# Reworking a nanobody against VapC, one round at a time

The target is ribonuclease VapC from Actinomycetota, and the binder is a nanobody; residues are numbered sequentially along each chain.

Target sequence: MGAVALDASVLIGLLGAGDAHHSRAITELRARAAREDRLLLVASAYAEVLVGPMRRGHEGIVDGFVRDSRTEVVPVDAELARSAARLRARHRSLRLPDALVLACAHRHEAELLTFDDRLRRIARECRA

Starting nanobody sequence: EVQLVESGGGLVQAGGSLRLSCVASGIIIGGRMLAWYRQPPGNERDWVATIVGDLIFYADSVKGRFTVSRDNAKNTLYLQMNSLEPEDTATYYCWDDEDDIWGQGTLVTVSS

Every structure and every verdict on binding below was computed by structure prediction; none was measured.

## 1. Asp97→Asn

Asp97 sits in CDR3 of the nanobody, where it formed a salt bridge with the target's Arg56. This swap keeps the side chain's size but removes its charge. Predicted call for Asp97→Asn: reduced binding, by a plain margin. The starting sequence remained the parent sequence. Asn97 hydrogen-bonded to Arg56 through both side chain and backbone, and its side chain also reached the backbone of Leu15. Those bonds may not have repaid the lost charge attraction, though the contacts alone don't settle it.

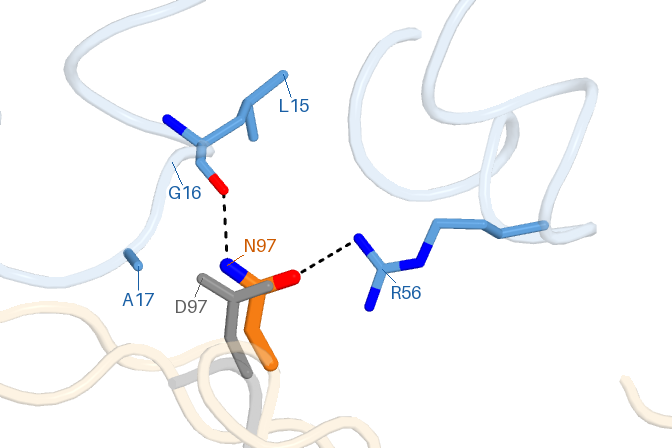
Close-up of Asp97→Asn, with the old side chain in gray, the new one in orange, and target residues Leu15, Gly16, Ala17 and Arg56 in blue. The close-ups each come from a single predicted structure, whose polar contacts are dashed; the text follows the consensus of the predictions, so the two can differ.

## 2. Leu55→Phe

Leu55, in CDR2, made only marginal contact with the target's Ile26 and Arg30. The swap to phenylalanine was evaluated for its effect on binding to the target, and the predicted call was favorable, by a plain margin. Phe55 became part of the parent sequence. Its ring packed against Leu14, Ile26, Leu29 and Arg30, and Thr50 newly packed on Ile61. The likely reason is size: a larger hydrophobic side chain covers more of this greasy patch than leucine could.

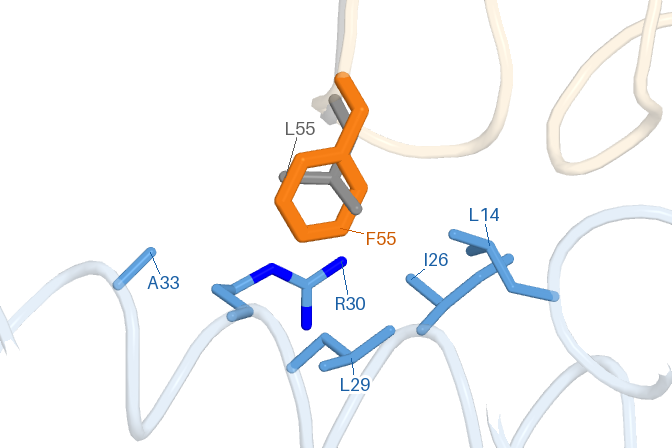
Close-up of Leu55→Phe with target residues Leu14, Ile26, Leu29, Arg30 and Ala33.

## 3. Trp95→Ala

Trp95, in CDR3, packed against His58 and Ile61 of the target. Alanine keeps almost none of that side chain. Relative to the parent sequence, Trp95→Ala was predicted to weaken the association with the target, and by a large margin, so Trp95 stayed. The model no longer settled on a reliable placement of the nanobody, which leaves no new contacts to interpret. Losing a broad aromatic surface from the interface is the probable cause.

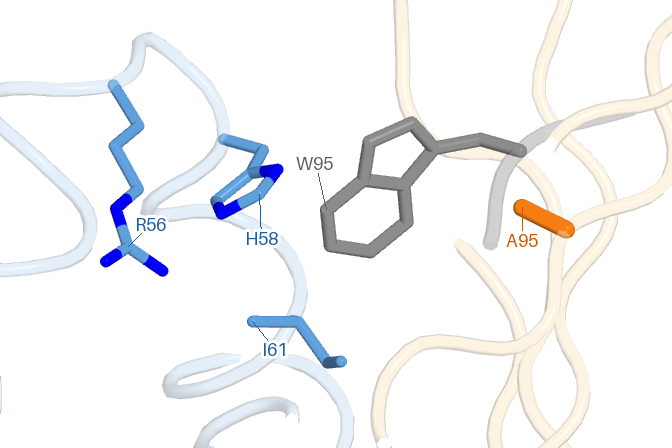
Close-up of Trp95→Ala with target residues Arg56, His58 and Ile61.

## 4. Arg32→His

Arg32, in CDR1, had no steady contact with the target. Arg32→His was predicted to have essentially no effect on binding, and it was not carried forward. His32 found no steady partner either. Elsewhere, the nanobody's Asp100 picked up a salt bridge with Arg56, without any visible gain in the prediction. A side chain that touches little before and after would be expected to matter little.

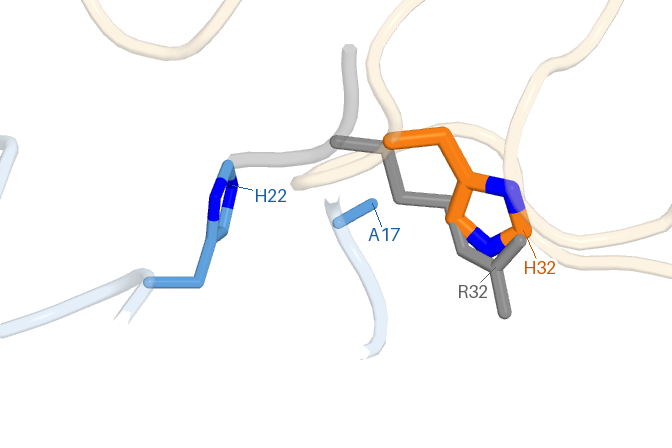
Close-up of Arg32→His with target residues Ala17 and His22.

## 5. Tyr58→Gln

Tyr58, at the end of CDR2, only grazed the target's Arg67. Looked at with glutamine in its place, the predicted call was no real change in binding, and Tyr58 was kept. The backbone of Gln58 hydrogen-bonded to Arg67 and Asp68, while Lys63 of the nanobody came close to Arg67, a pairing of like charges. The new bonds and that repulsion may roughly cancel.

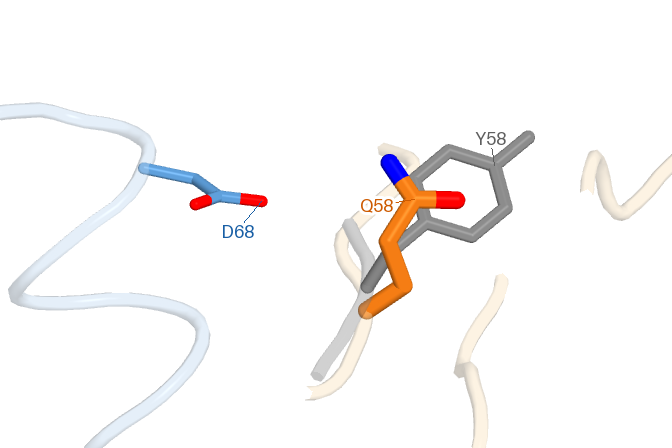
Close-up of Tyr58→Gln with target residue Asp68.

## 6. Asp97→Pro

In the parent sequence, now with Phe55, the side chain of Asp97 hydrogen-bonded to the backbone of Ala17 and held its salt bridge with Arg56. Proline was evaluated at this position for its effect on binding to the target, and the predicted call was strongly unfavorable. Asp97 stayed. No trustworthy placement on the target emerged. Proline can offer neither the charge nor the side-chain hydrogen bond, and its rigid ring may also disturb the loop.

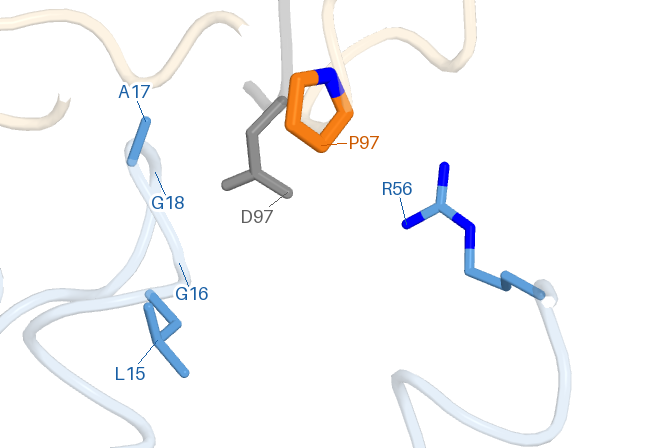
Close-up of Asp97→Pro with target residues Leu15, Gly16, Ala17, Gly18 and Arg56.

## 7. Glu98→Tyr

Glu98, next along CDR3, made slight contact with the target's Ala17. Relative to the parent sequence, Glu98→Tyr was predicted to leave the association with the target about as it was, and it was not carried forward. Tyr98 did pack against Ala17 and Gly18. These are small residues, so they probably give a large ring little to hold.

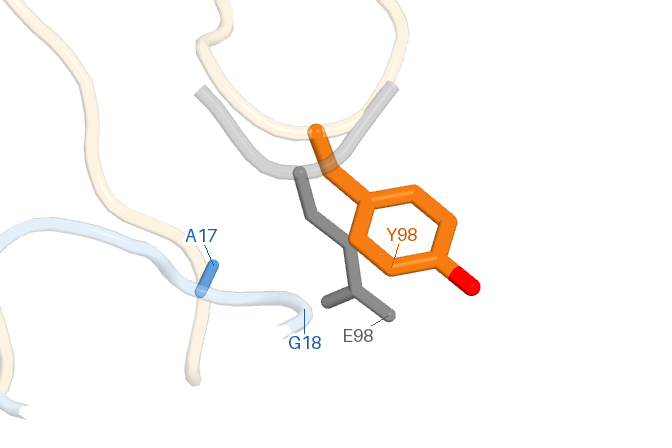
Close-up of Glu98→Tyr with target residues Ala17 and Gly18.

## 8. Phe55→Met with Asp97→Asn

Two swaps came together here. Phe55 packed on Leu14, Ile26, Leu29 and Arg30; Asp97 bonded to the backbone of Ala17 and to Arg56. The pair was predicted to weaken binding by a large margin, and neither swap was kept. Met55 held on to Leu14 and Ile26 but lost Leu29 and Arg30. Asn97 hydrogen-bonded to Arg56 and to the backbone of Leu15, without the salt bridge. Reduced hydrophobic cover and lost charge could both contribute, and this round cannot separate them.

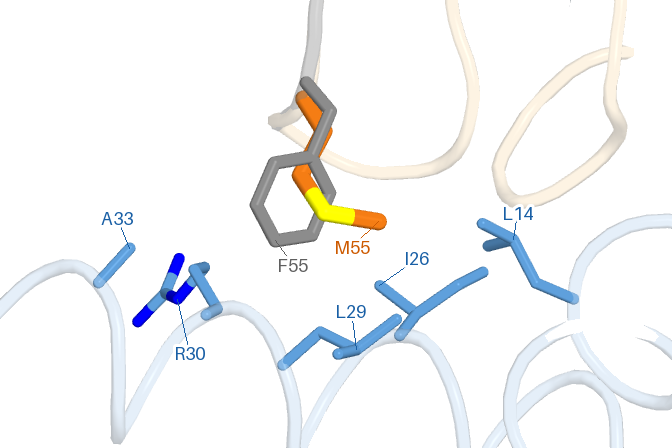
Close-up of Phe55→Met with target residues Leu14, Ile26, Leu29, Arg30 and Ala33.

## 9. Arg32→Tyr with Gly53→Asp

Arg32 still had no steady contact, and Gly53, in CDR2, only brushed Ile26. Looked at together, these two swaps drew a predicted call of reduced binding, by a plain margin, and the parent sequence was unchanged. Tyr32 made slight contact with Ala17, while Asp53 packed on Ile26 and formed a salt bridge with Arg30. On paper that is a gain, so the contacts do not explain the result.

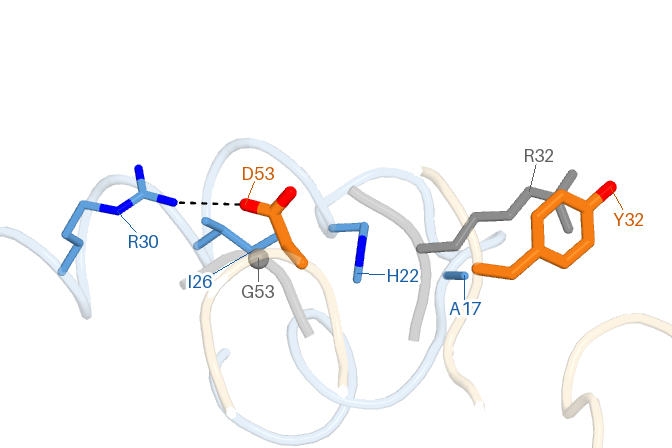
Close-up of Gly53→Asp and Arg32→Tyr with target residues Ala17, His22, Ile26 and Arg30.

## 10. Gly31→Asp with Met33→Leu

Both positions lie in CDR1. The backbone of Gly31 hydrogen-bonded to the target's His22, and Met33 packed on Leu15 and Ile61. The two swaps were evaluated together for their effect on binding to the target, and the predicted call was favorable, by a plain margin. Both entered the parent sequence. Asp31 kept the backbone bond and added packing on Ile26; Leu33 touched the same two residues as methionine had. The added contact at position 31 may have helped, but the swaps were never tested apart.

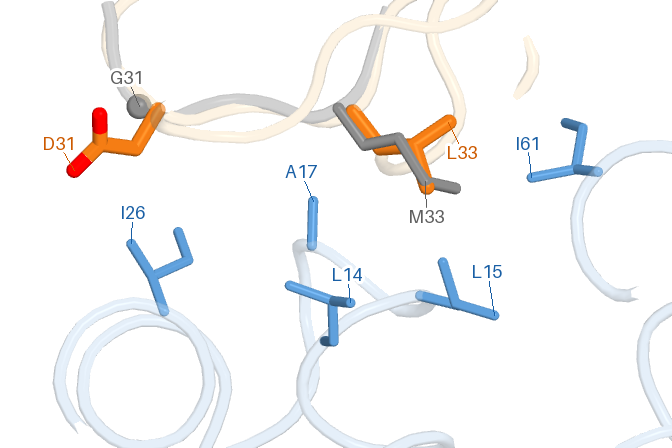
Close-up of Met33→Leu and Gly31→Asp with target residues Leu14, Leu15, Ala17, Ile26 and Ile61.

## 11. Arg32→Tyr with Ile56→Thr

Arg32 now lightly touched His22, and Ile56, in CDR2, lightly touched Asp68. Relative to the parent sequence, the pair was predicted not to alter the association with the target appreciably, and neither swap was carried forward. Both new residues made the same faint contacts as the old ones. Nearby, Glu98 gained a side-chain hydrogen bond to the backbone of Gly18, while Asp97 lost its backbone bond to Arg56. Such peripheral positions probably contribute little.

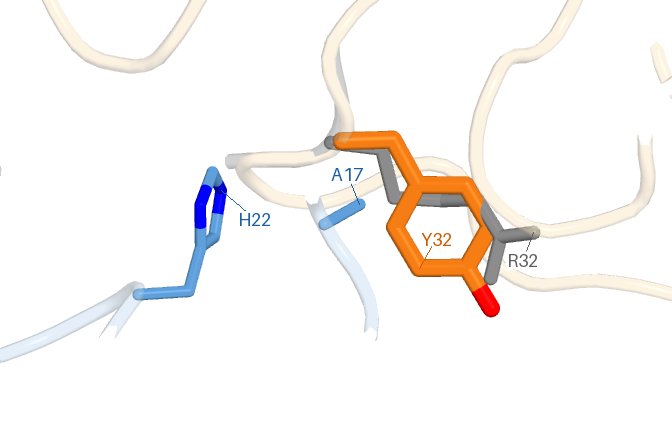
Close-up of Arg32→Tyr with target residues Ala17 and His22.

## 12. Leu33→Arg with Trp95→His

Leu33 packed on Leu15 and Ile61, and Trp95 on Arg56, His58 and Ile61. Together the swaps were predicted to weaken binding by a large margin, and both original residues stayed. The model gave no dependable placement. Putting a charge at a hydrophobic contact and shrinking a large aromatic are both plausible causes, and the pairing hides their shares.

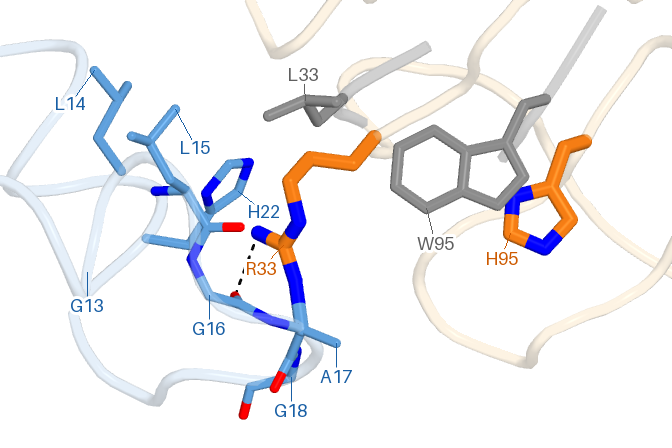
Close-up of Leu33→Arg and Trp95→His with target residues Gly13, Leu14, Leu15, Gly16, Ala17, Gly18 and His22.

## 13. Asp97→Ile

Asp97 was bonded to the backbone of Ala17 through its side chain and to Arg56 through both a salt bridge and its own backbone. Looked at with isoleucine instead, the predicted call was a large loss of binding, and Asp97 remained. Only the backbone bond to Arg56 survived. Asp100 formed a salt bridge with Arg56, yet Tyr37 lost its hydrogen bond to His58, and Phe57 and Trp95 lost their packing on Ile61. An oily side chain cannot replace the polar bonds made here, which likely explains much of the drop.

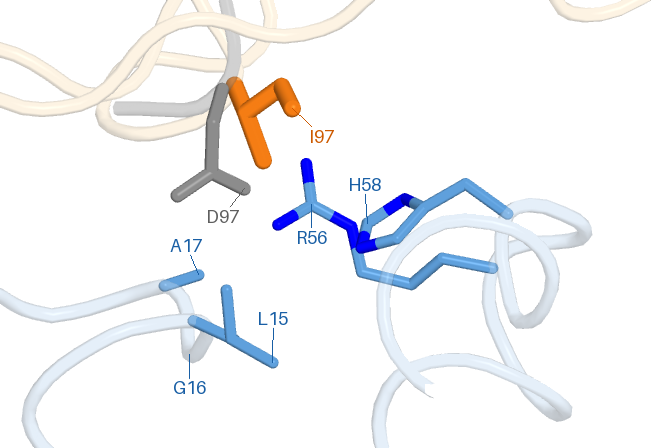
Close-up of Asp97→Ile with target residues Leu15, Gly16, Ala17, Arg56 and His58.

## 14. Val52→Leu with Phe55→Lys

In CDR2, Val52 packed on Leu14, and Phe55 on Leu14 and Leu29. This pair was evaluated for its effect on binding to the target, and the predicted call was strongly unfavorable. Neither swap was kept, and no credible placement was found. A charged lysine suits a hydrophobic patch poorly and is the likelier culprit, but Val52→Leu was not tested alone.

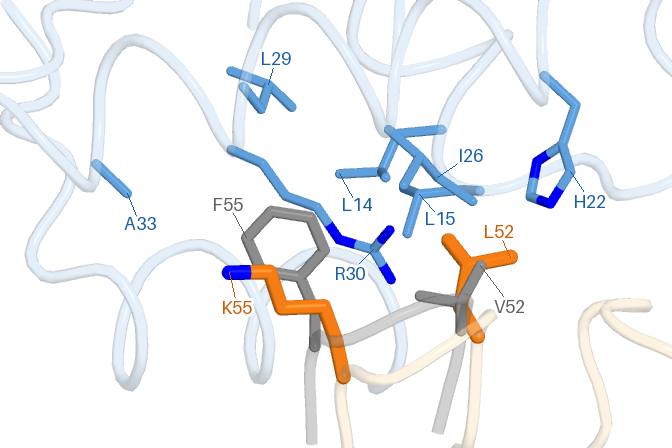
Close-up of Phe55→Lys and Val52→Leu with target residues Leu14, Leu15, His22, Ile26, Leu29, Arg30 and Ala33.

## 15. Asp97→Asn

The swap from the first round returned, now in a parent sequence carrying Asp31, Leu33 and Phe55. Asp97 still had its bonds to Ala17 and Arg56. Relative to that parent sequence, Asp97→Asn was predicted to strengthen the association with the target, by a plain margin, and Asn97 was carried forward. It hydrogen-bonded to Arg56 and to the backbone of Leu15, and packed on Ala17. This time Asp100 also formed a salt bridge with Arg56, which may have made up for the charge lost at position 97.

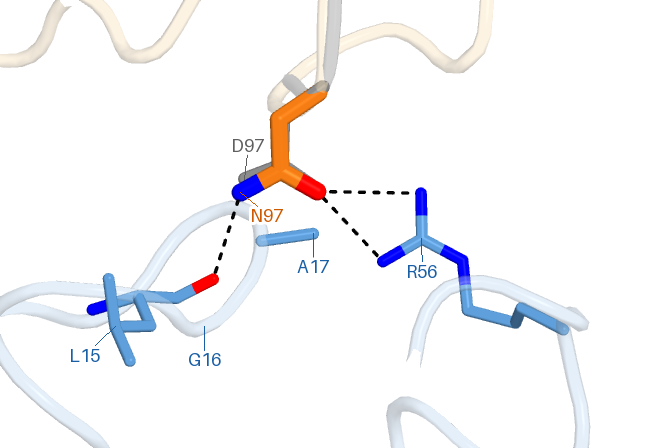
Close-up of Asp97→Asn with target residues Leu15, Gly16, Ala17 and Arg56.

## 16. Tyr58→Thr

The backbone of Tyr58 hydrogen-bonded to Arg67. Tyr58→Thr was predicted to have essentially no effect on binding, and tyrosine stayed. The backbone of Thr58 bonded to both Arg67 and Asp68, and Phe55 packed on Arg30, but Lys63 again came close to Arg67. As with glutamine, small gains and a like-charge contact may offset each other.

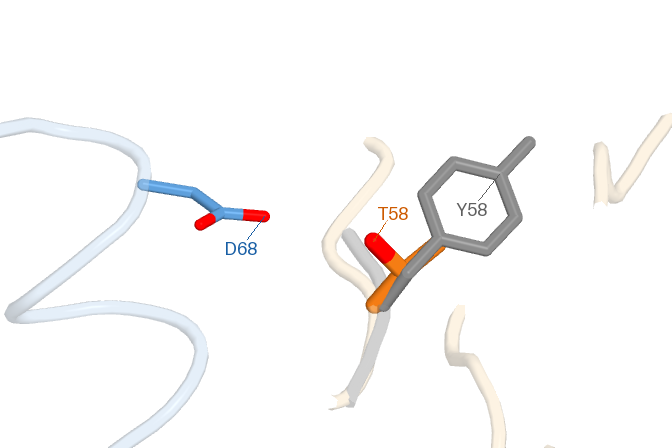
Close-up of Tyr58→Thr with target residue Asp68.

## The resulting design

The overall best was the sequence from round 15, with Asp31, Leu33, Phe55 and Asn97. It was predicted to bind far better than the starting nanobody.

Final nanobody sequence: EVQLVESGGGLVQAGGSLRLSCVASGIIIGDRLLAWYRQPPGNERDWVATIVGDFIFYADSVKGRFTVSRDNAKNTLYLQMNSLEPEDTATYYCWDNEDDIWGQGTLVTVSS

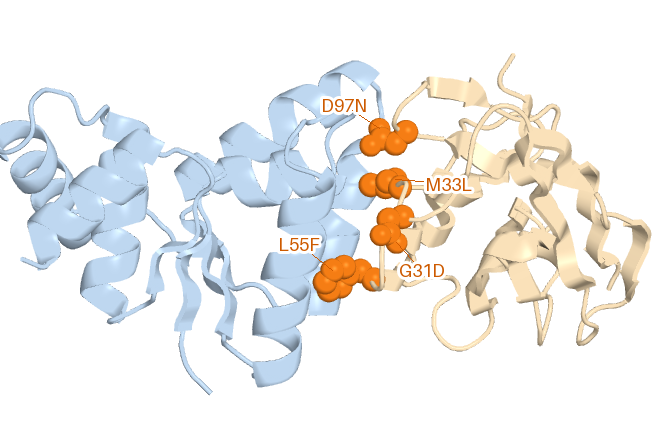
The whole final complex, with the target in pale blue, the binder in pale orange, and the side chains that differ from the start as orange spheres.

## What this target wants from a binder

The predictions favor a hydrophobic core flanked by polar and charged contacts. Trp95 is the clearest anchor: alanine alone cost a great deal. Position 55 favors a large aromatic that can cover Leu14 and Leu29. Phenylalanine beat leucine directly, while methionine and lysine fared badly only alongside other swaps. Position 33 appears to want a hydrophobic residue facing Leu15 and Ile61, though arginine there was tried only together with a change at Trp95. Asp31 is worth keeping with Leu33, since their benefit was seen only jointly.

Position 97 needs a polar side chain that can bond to Arg56 and the nearby loop. Proline and isoleucine were both heavily penalized. The choice between aspartate and asparagine depended on context, and asparagine was favored only when Asp100 also paired with Arg56.

Around the edge, acids suit the target's arginines: Asp54 pairs with Arg30 and Asp60 with Arg67, while Lys63 pairs with Asp68. Tyr37, Trp47, Phe57 and Trp102 add packing around His58, Ile61 and Gly64. None of these was varied, so their value is inferred from contacts alone. More charge is not automatically better, as Asp53 gained a salt bridge in a pair that lost ground.

Positions 32, 58 and 98 tolerated change with little predicted effect, as did 56 in its one paired test. The main things to avoid are shrinking Trp95, placing charge in the hydrophobic patch, and removing the polar side chain at 97.